Q: What are the two sequences?

A: The target is the conjugal transfer protein TraK from Aeromonas, possibly just one domain of it: MTTKFEQEITAYMSRELESGSLKRADYPAAFLLARTDVMDAMEAGYDLKTIWEFLRETGRIPFRYETFLKYVRKYITERTEGGSTVCSLASK

The starting binder is a nanobody: EVQLAESGGGLVEPGGSLRLSCAASGRTSDIALMGWGRQAPGKQRELVATITASGITGYVDSVKGRFTISRDNAKNTVYLQMNSLKPEDTAVYYCNALADDDDGISLLSWGQGTQVTVSS

Computed backbone of the complex, before any changes:
């Protein structure tokens, strides 16, 4: 559940994206602000290409699909603790 | 996970100045965004200022020209310089950070807050 405060930060980042002010160093922030929505959409059965297209069209992220996939791996699917089994699903 | 510790709050007369500091500790290598929010009694927490990893700043209209956010990346510390303070700036000020945390669910980490009171 996204708070009003978090929505305001997301809107701020979207405006900076649109103006061309954001640097590559800011790309992780853009993804992390959208991460819960990406995870919810994945759980609902949407494919990653569709999710990426939606985020691009709504001004949430600036990066190409390959970069999006790298962030999904880094922040969602490959967040394994060392030596553990599966991953981002609740194991207990 | 990231821990945030605010300092610098206090009581000040209208027109006065305060400088808030927020030190981040713990897993600070992935902090992507930091900022400040505030909450007056009986009000919702509101955005005050934010600063990106590259140094781009944003402010709510009510503080533009009076407040300045800055960041020392080497110390993982953000500052809020508050000038020309008004009674309506009275609130608990909270530092926040956007970082990749262990549970993958939390959007922002928050500090415990520091009280700013502007009163004659």
């Amino acid at each position: 559940m996204t708070t009003k405060f978090e929505q305001e930060i997301t809107a701020y980042m979207s405006r900076e994206l649109e103006s061309g002010s954001l640097k590559r160093a800011d790309y992780p922030a853009a993804f992390l602000l959208a991460r819960t929505d990406v995870m919810d959409a994945m759980e609902a059965g949407y494919d990653l290409k569709t999710i990426w297209e939606f985020l691009r069209e709504t001004g949430r992220i600036p990066f190409r699909y390959e970069t999006f996939l790298k962030y999904v791996r880094k922040y969602i699917t490959e967040r394994t603790e060392g030596g553990s089994t599966v991953c981002s699903l609740a194991s207990k | 996970e990231v821990q945030l510790a605010e300092s610098g709050g206090g009581l000040v007369e209208p027109g006065g100045s305060l400088r808030l500091s927020c030190a981040a500790s713990g897993r600070t290598s992935d902090i992507a965004l930091m900022g400040w929010g505030r909450q007056a009694p009986g009000k919702q927490r509101e955005l005050v200022a934010t600063i990106t990893a590259s140094g781009i700043t944003g402010y709510v209209d009510s503080v533009k020209g009076r407040f300045t956010i800055s960041r020392d990346n080497a110390k993982n510390t953000v500052y809020l310089q508050m000038n020309s303070l008004k009674p309506e700036d009275t609130a608990v000020y909270y530092c926040n950070a956007l970082a990749d945390d262990d549970d993958g669910i939390s959007l922002l980490s928050w500090g415990q807050g520091t009280q700013v009171t502007v009163s004659s």

Q: Where do they meet?

A: On a mostly helical face of TraK. The binder's framework covers target F5, CDR2 lies by target Y12 and D26, and CDR3 reaches target L32, R35 and R79. Numbering is sequential along each chain, not an antibody scheme. All structures and binding outcomes here are computational estimates, and none has been measured.

Q: What do N96→S and G104→I do in the binder's CDR3?

A: The variant is predicted to bind more weakly than the start. N96 rests against target F5, while G104 skirts target R35 and R79. Serine may cover less of the ring, and isoleucine may stiffen the loop, but the variant has no reliable pose to check this against.

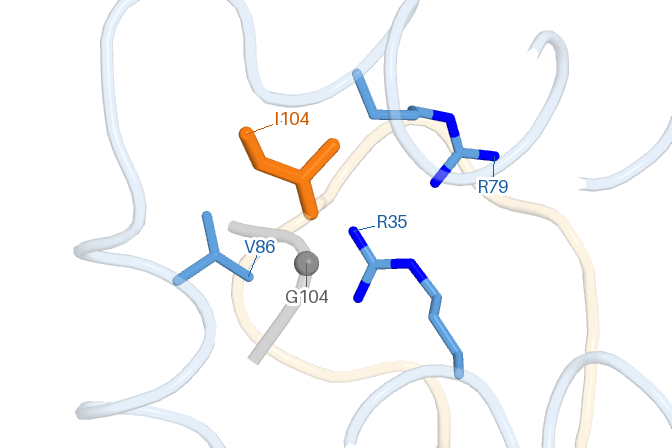
G104→I near target R35 and R79, with the old side chain gray, the new one orange and target residues blue. Dashes in these pictures mark polar contacts in a single prediction; the discussion ignores those that don't recur across predictions.

Q: What about A53→V and S54→D in CDR2, with G104→A?

A: This is expected to be a much weaker binder than the start, and its placement is uncertain. The backbones of binder A53 and S54 hydrogen-bond to target D26, as does the serine hydroxyl. Aspartate would replace that donor with a repelling charge.

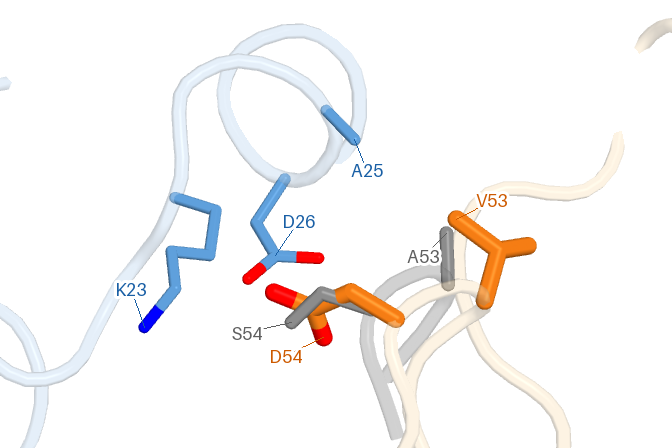
S54→D and A53→V laid onto the earlier pose, with target K23, A25 and D26.

Q: And T50→V in CDR2 with L108→R in CDR3?

A: The pair is predicted to bind more tightly and becomes the running best. Threonine only grazes target Y12, whereas valine, similar in shape but nonpolar, packs against both I9 and Y12. Arginine gives up leucine's contact with target I9 but keeps F5 and forms a salt bridge with E6. Framework Q44 and E46 also reach target K4. Either substitution could account for the gain.

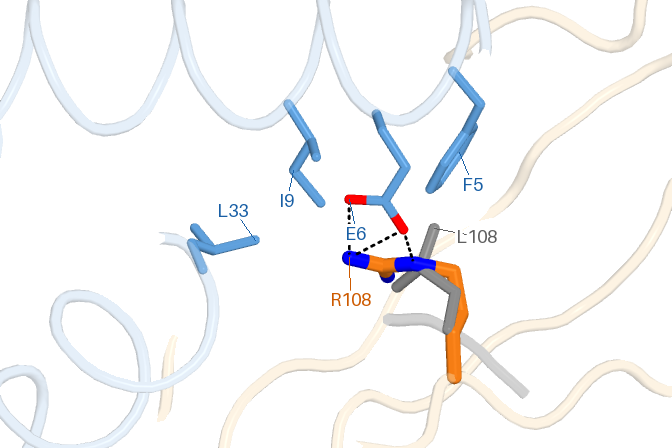
L108→R beside target F5, E6 and I9.

Q: How do I56→F, G104→S and I105→Y fare?

A: They are predicted to bind far more weakly than the running best. Binder I56 lies against target S21 and L22, and the G104 backbone now hydrogen-bonds to target R35. Added bulk could disturb either spot, though no dependable pose emerges.

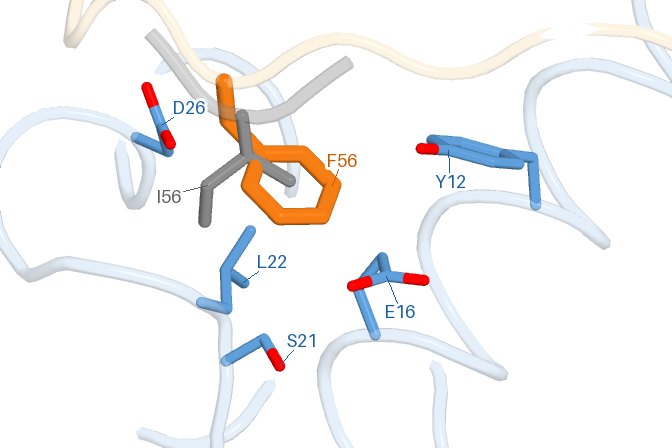
I56→F among target Y12, S21 and L22.

Q: What follows from L33→F in CDR1, with S54→G, L98→Y and S106→R?

A: A much weaker binder is expected, with no settled pose. Binder L33 touches target I9, and binder L98 fits against target A29, L32 and L33. Aromatic rings may crowd these nonpolar contacts, while glycine removes the hydroxyl that bonds to target D26.

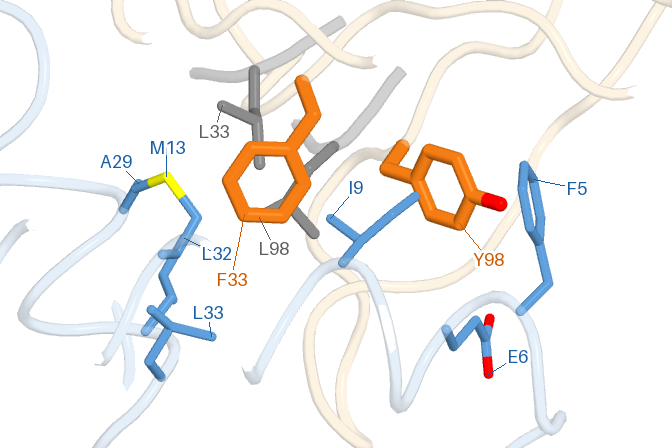
L98→Y and L33→F near target I9, A29, L32 and L33.

Q: Suppose the substitutions are L33→K, V50→D and G58→A?

A: That variant is predicted to bind much more weakly. Binder L33 and V50 both cover target I9, with V50 also on Y12. Burying charges there would probably be costly, although the variant cannot be placed with confidence.

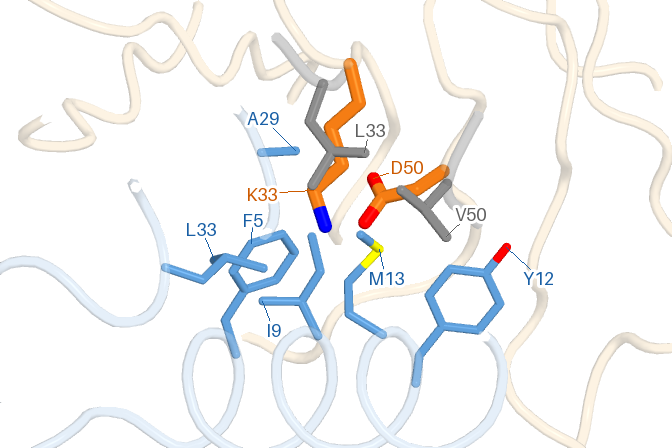
L33→K and V50→D laid onto the earlier pose, with target I9 and Y12.

Q: How about S54→E, N96→M, G104→H and I105→V?

A: These give what is expected to be a far weaker binder, without a trustworthy pose. Glutamate would bring negative charge toward target D26, and histidine replaces the glycine whose backbone bonds to target R35. Their effects cannot be separated from the other two.

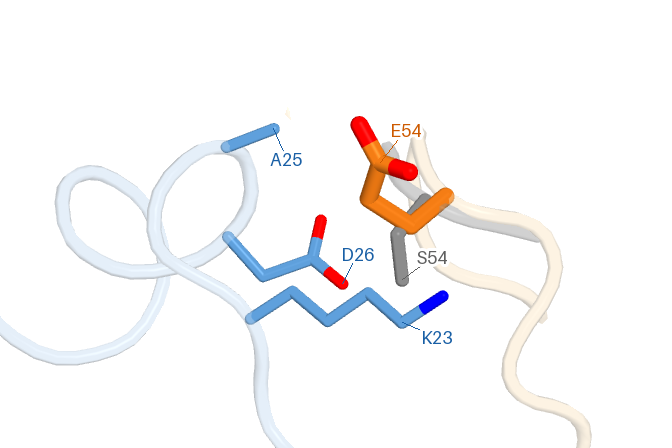
S54→E beside target K23, A25 and D26.

Q: What happens with T52→P in CDR2 and D103→E in CDR3?

A: The variant is predicted to bind much more weakly. Binder T52 hydrogen-bonds to target D26; proline has no donor and only brushes Y12 and D26. Binder I56 also loses target L22, and binder R108 its salt bridge. Position 103 stays marginal to target R79, making proline the likelier cause.

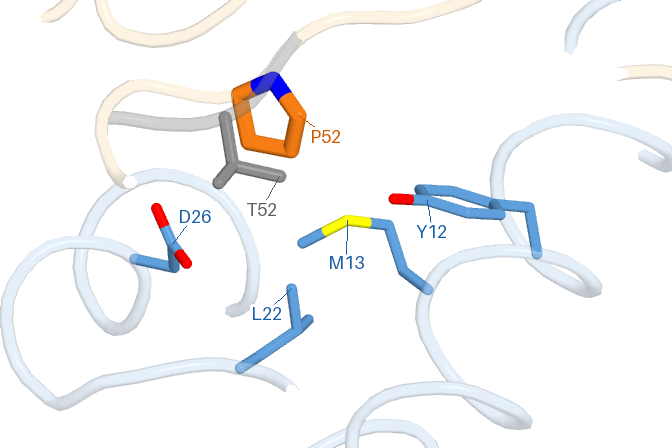
T52→P near target Y12, M13 and D26.

Q: And T52→L, alongside S29→F and I105→G?

A: This combination is predicted to bind far more tightly and becomes the running best. Leucine also forfeits the hydrogen bond, but packs against target Y12, M13 and D26, although binder V50 slips off I9. Neither F29 nor G105 holds a steady contact, so leucine's nonpolar packing is the likeliest explanation, though indirect help from them remains possible.

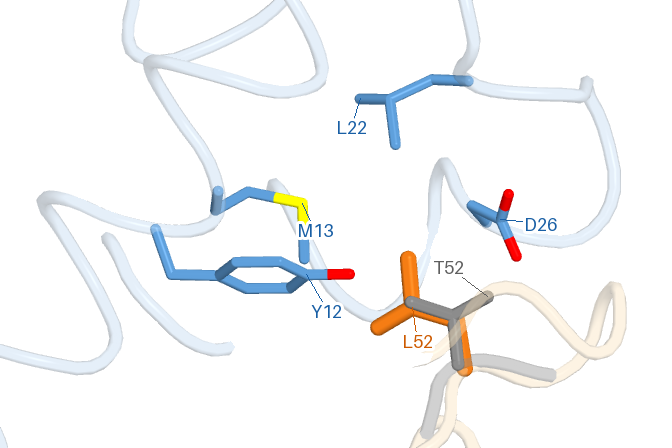
T52→L against target Y12, M13 and D26.

Q: What comes of V50→F, S54→H, L98→M and A99→R?

A: They are expected to make a much weaker binder than the new running best, with no clear pose. Rings replace the compact side chains facing target Y12 and D26, and arginine adds positive charge to a loop near target R35. Any of these could interfere.

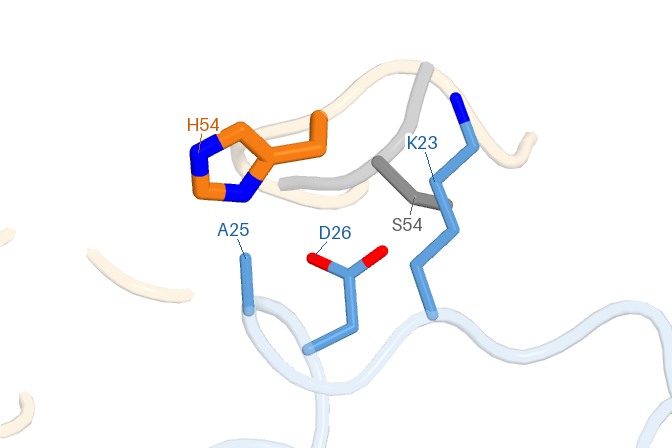
S54→H beside target K23, A25 and D26.

Q: What if L52→T and G105→I restore earlier residues, together with R108→A?

A: The variant is predicted to bind far more weakly, and its pose is unresolved. Threonine presumably surrenders leucine's packing on target Y12 and M13, while alanine cannot form arginine's salt bridge with target E6.

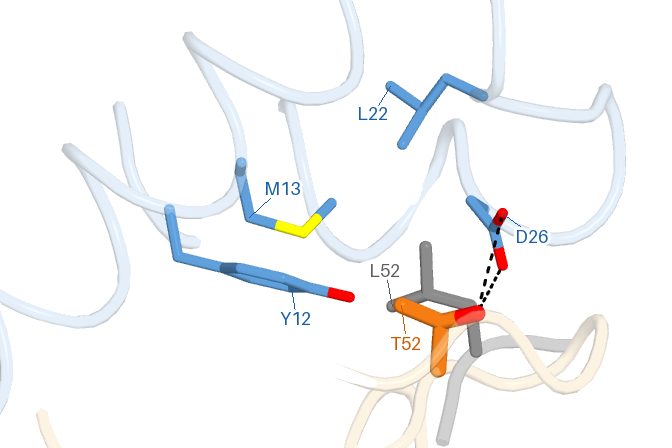
L52→T near target Y12, M13 and D26.

Q: And V50→T, L52→T, D103→Y and R108→K?

A: A far weaker binder is expected here too, with no reliable placement. Lysine preserves the charge facing target E6, but the threonines make both contacts with target Y12 more polar, a plausible cause. Binder D103 has no steady contact to lose.

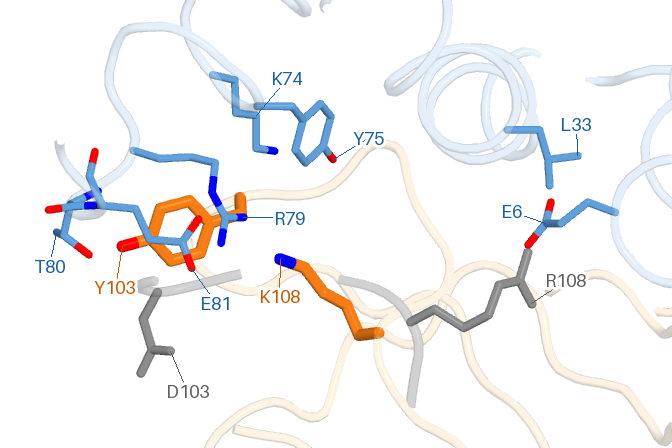
D103→Y and R108→K laid onto the earlier pose, with target E6, Y75 and R79.

Q: Where do S54→F, D101→G and D103→W lead?

A: To a variant predicted to bind much more weakly, with an uncertain pose. Neither binder aspartate holds the target steadily, so suspicion falls on phenylalanine, which cannot replace serine's hydroxyl bond to target D26. An altered CDR3 shape could also contribute.

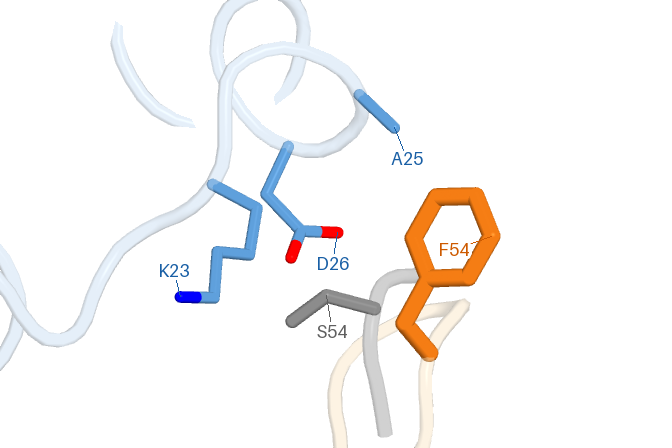
S54→F beside target K23, A25 and D26.

Q: What about L33→Q with D102→N, D103→S and L107→G?

A: This is expected to be a stronger binder, and it becomes the running best. Glutamine keeps target I9 but releases A29, and N102 hydrogen-bonds to target R79, which aspartate only skimmed. Glycine sheds leucine's packing on target L32 and R35, yet binder D100 gains a salt bridge with R35, binder L98 reaches A29, and binder V50 regains I9. The loop may be settling differently, but no single substitution can be credited.

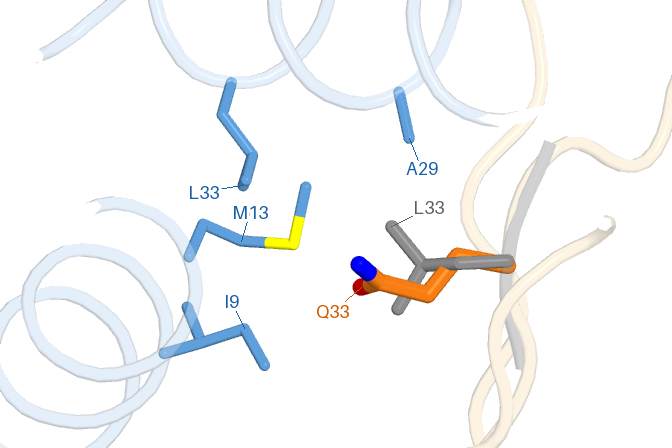
L33→Q near target I9, M13 and A29.

Q: How do Q33→V, D100→Y, G105→E and R108→Y compare?

A: They are predicted to bind far more weakly than that running best. Y100 packs on target L32 and Y75 but forfeits aspartate's salt bridges with R35 and R79. E105 loses glycine's backbone bond to target R35, and binder R45 loses its backbone bond to target F5. V33 keeps target I9 and Y108 adds contacts, apparently too little to offset the polar losses.

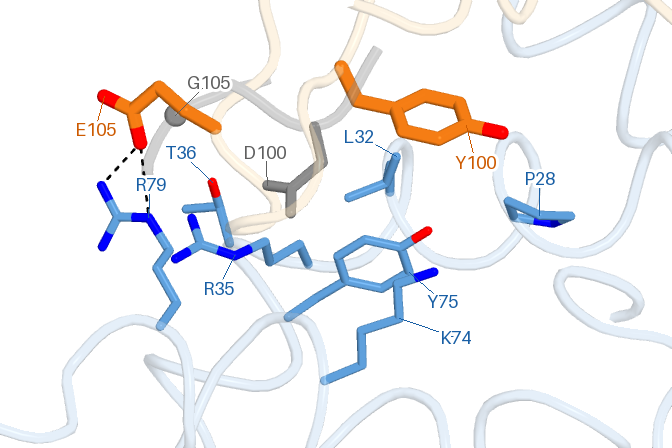
D100→Y and G105→E among target L32, R35, Y75 and R79.

Q: And D100→Y with S54→H, I56→T and N96→I?

A: The variant is expected to be a much weaker binder and lacks a convincing pose. It removes both the charge that pairs with target R35 and R79 and the hydroxyl that bonds to target D26, so two polar anchors probably suffer together.

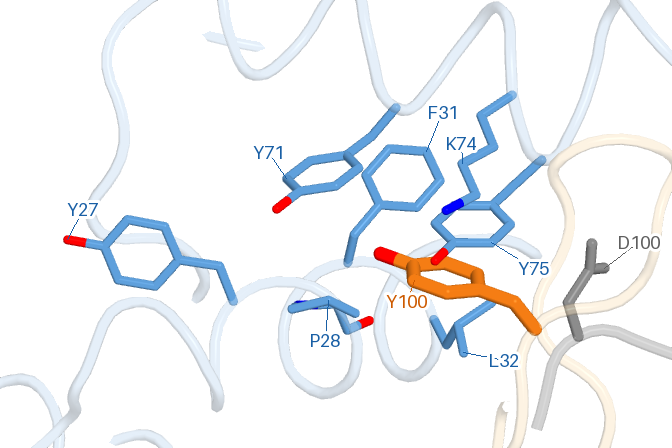
D100→Y laid onto the earlier pose, with target L32, K74 and Y75.

Q: What do V50→I and L52→Y do?

A: Together they are predicted to bind much more weakly. Isoleucine keeps valine's contacts with target I9 and Y12. Tyrosine retains target M13 and D26 and reaches L22 and A29, but loses Y12, while binder I56 shifts from target S21 to L22. The larger residues may fit less well, though the contacts don't fully explain so large a drop.

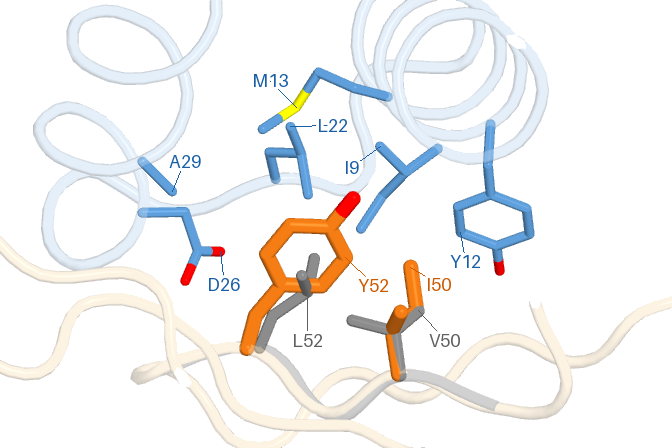
L52→Y and V50→I among target I9, Y12, M13 and L22.

Q: How about Q33→E, I56→L and G58→Y?

A: A much weaker binder is expected, with no firm pose. Glutamate would set a charge against nonpolar target I9, leucine reshapes the contact with target S21, and tyrosine may be too large where glycine sits near target Y12.

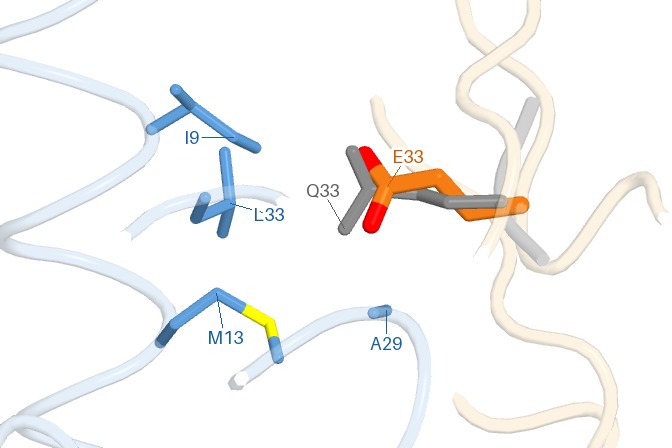
Q33→E laid onto the earlier pose, with target I9, M13 and A29.

Q: And L98→Y with D100→S?

A: This pair is predicted to bind far more weakly, and its position on TraK is uncertain. Serine cannot form salt bridges with target R35 and R79, and tyrosine may overfill leucine's place against target A29, L32 and L33.

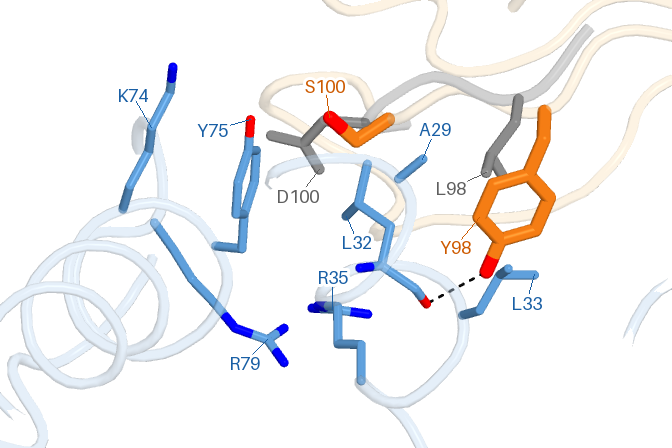
D100→S and L98→Y near target L32, L33, R35 and R79.

Q: Which design comes out best overall?

A: The one carrying S29→F, L33→Q, T50→V, T52→L, D102→N, D103→S, I105→G, L107→G and L108→R. It has a confidently modelled interface and is predicted to bind far more tightly than the start: EVQLAESGGGLVEPGGSLRLSCAASGRTFDIAQMGWGRQAPGKQRELVAVILASGITGYVDSVKGRFTISRDNAKNTVYLQMNSLKPEDTAVYYCNALADDNSGGSGRSWGQGTQVTVSS

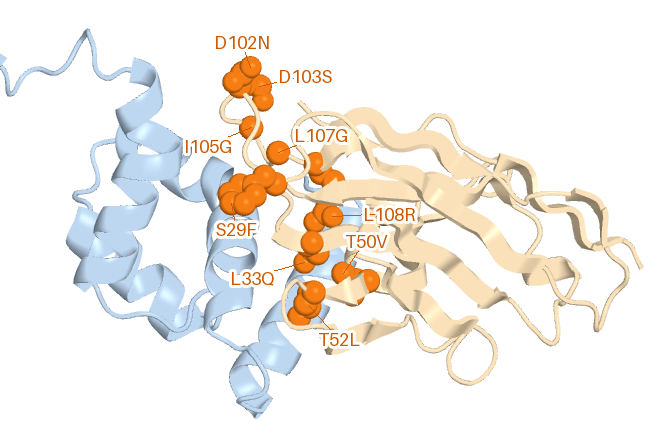
The final complex, with the target pale blue, the binder pale orange and side chains that differ from the start as orange spheres.

Q: What does this target want from a binder?

A: The predictions favor moderately sized aliphatic side chains on its nonpolar patches: binder V50 and L52 against target I9, Y12 and M13, and binder L98 against target A29, L32 and L33. Framework L47 and W110 cover target F5, as does R108, whose salt bridge with E6 does not persist in the best design.

Around that packing, they favor matched polar groups: a small donor like binder S54 for target D26, and an acid like binder D100 for target R35 and R79, supported by N102 and the G105 backbone. Framework E46 pairs with target K4.

They disfavor replacing S54 or D100, aromatic rings at binder positions 50, 52 and 98, proline at 52, and charges facing target I9. Since substitutions always come in groups, these preferences are inferences rather than isolated effects.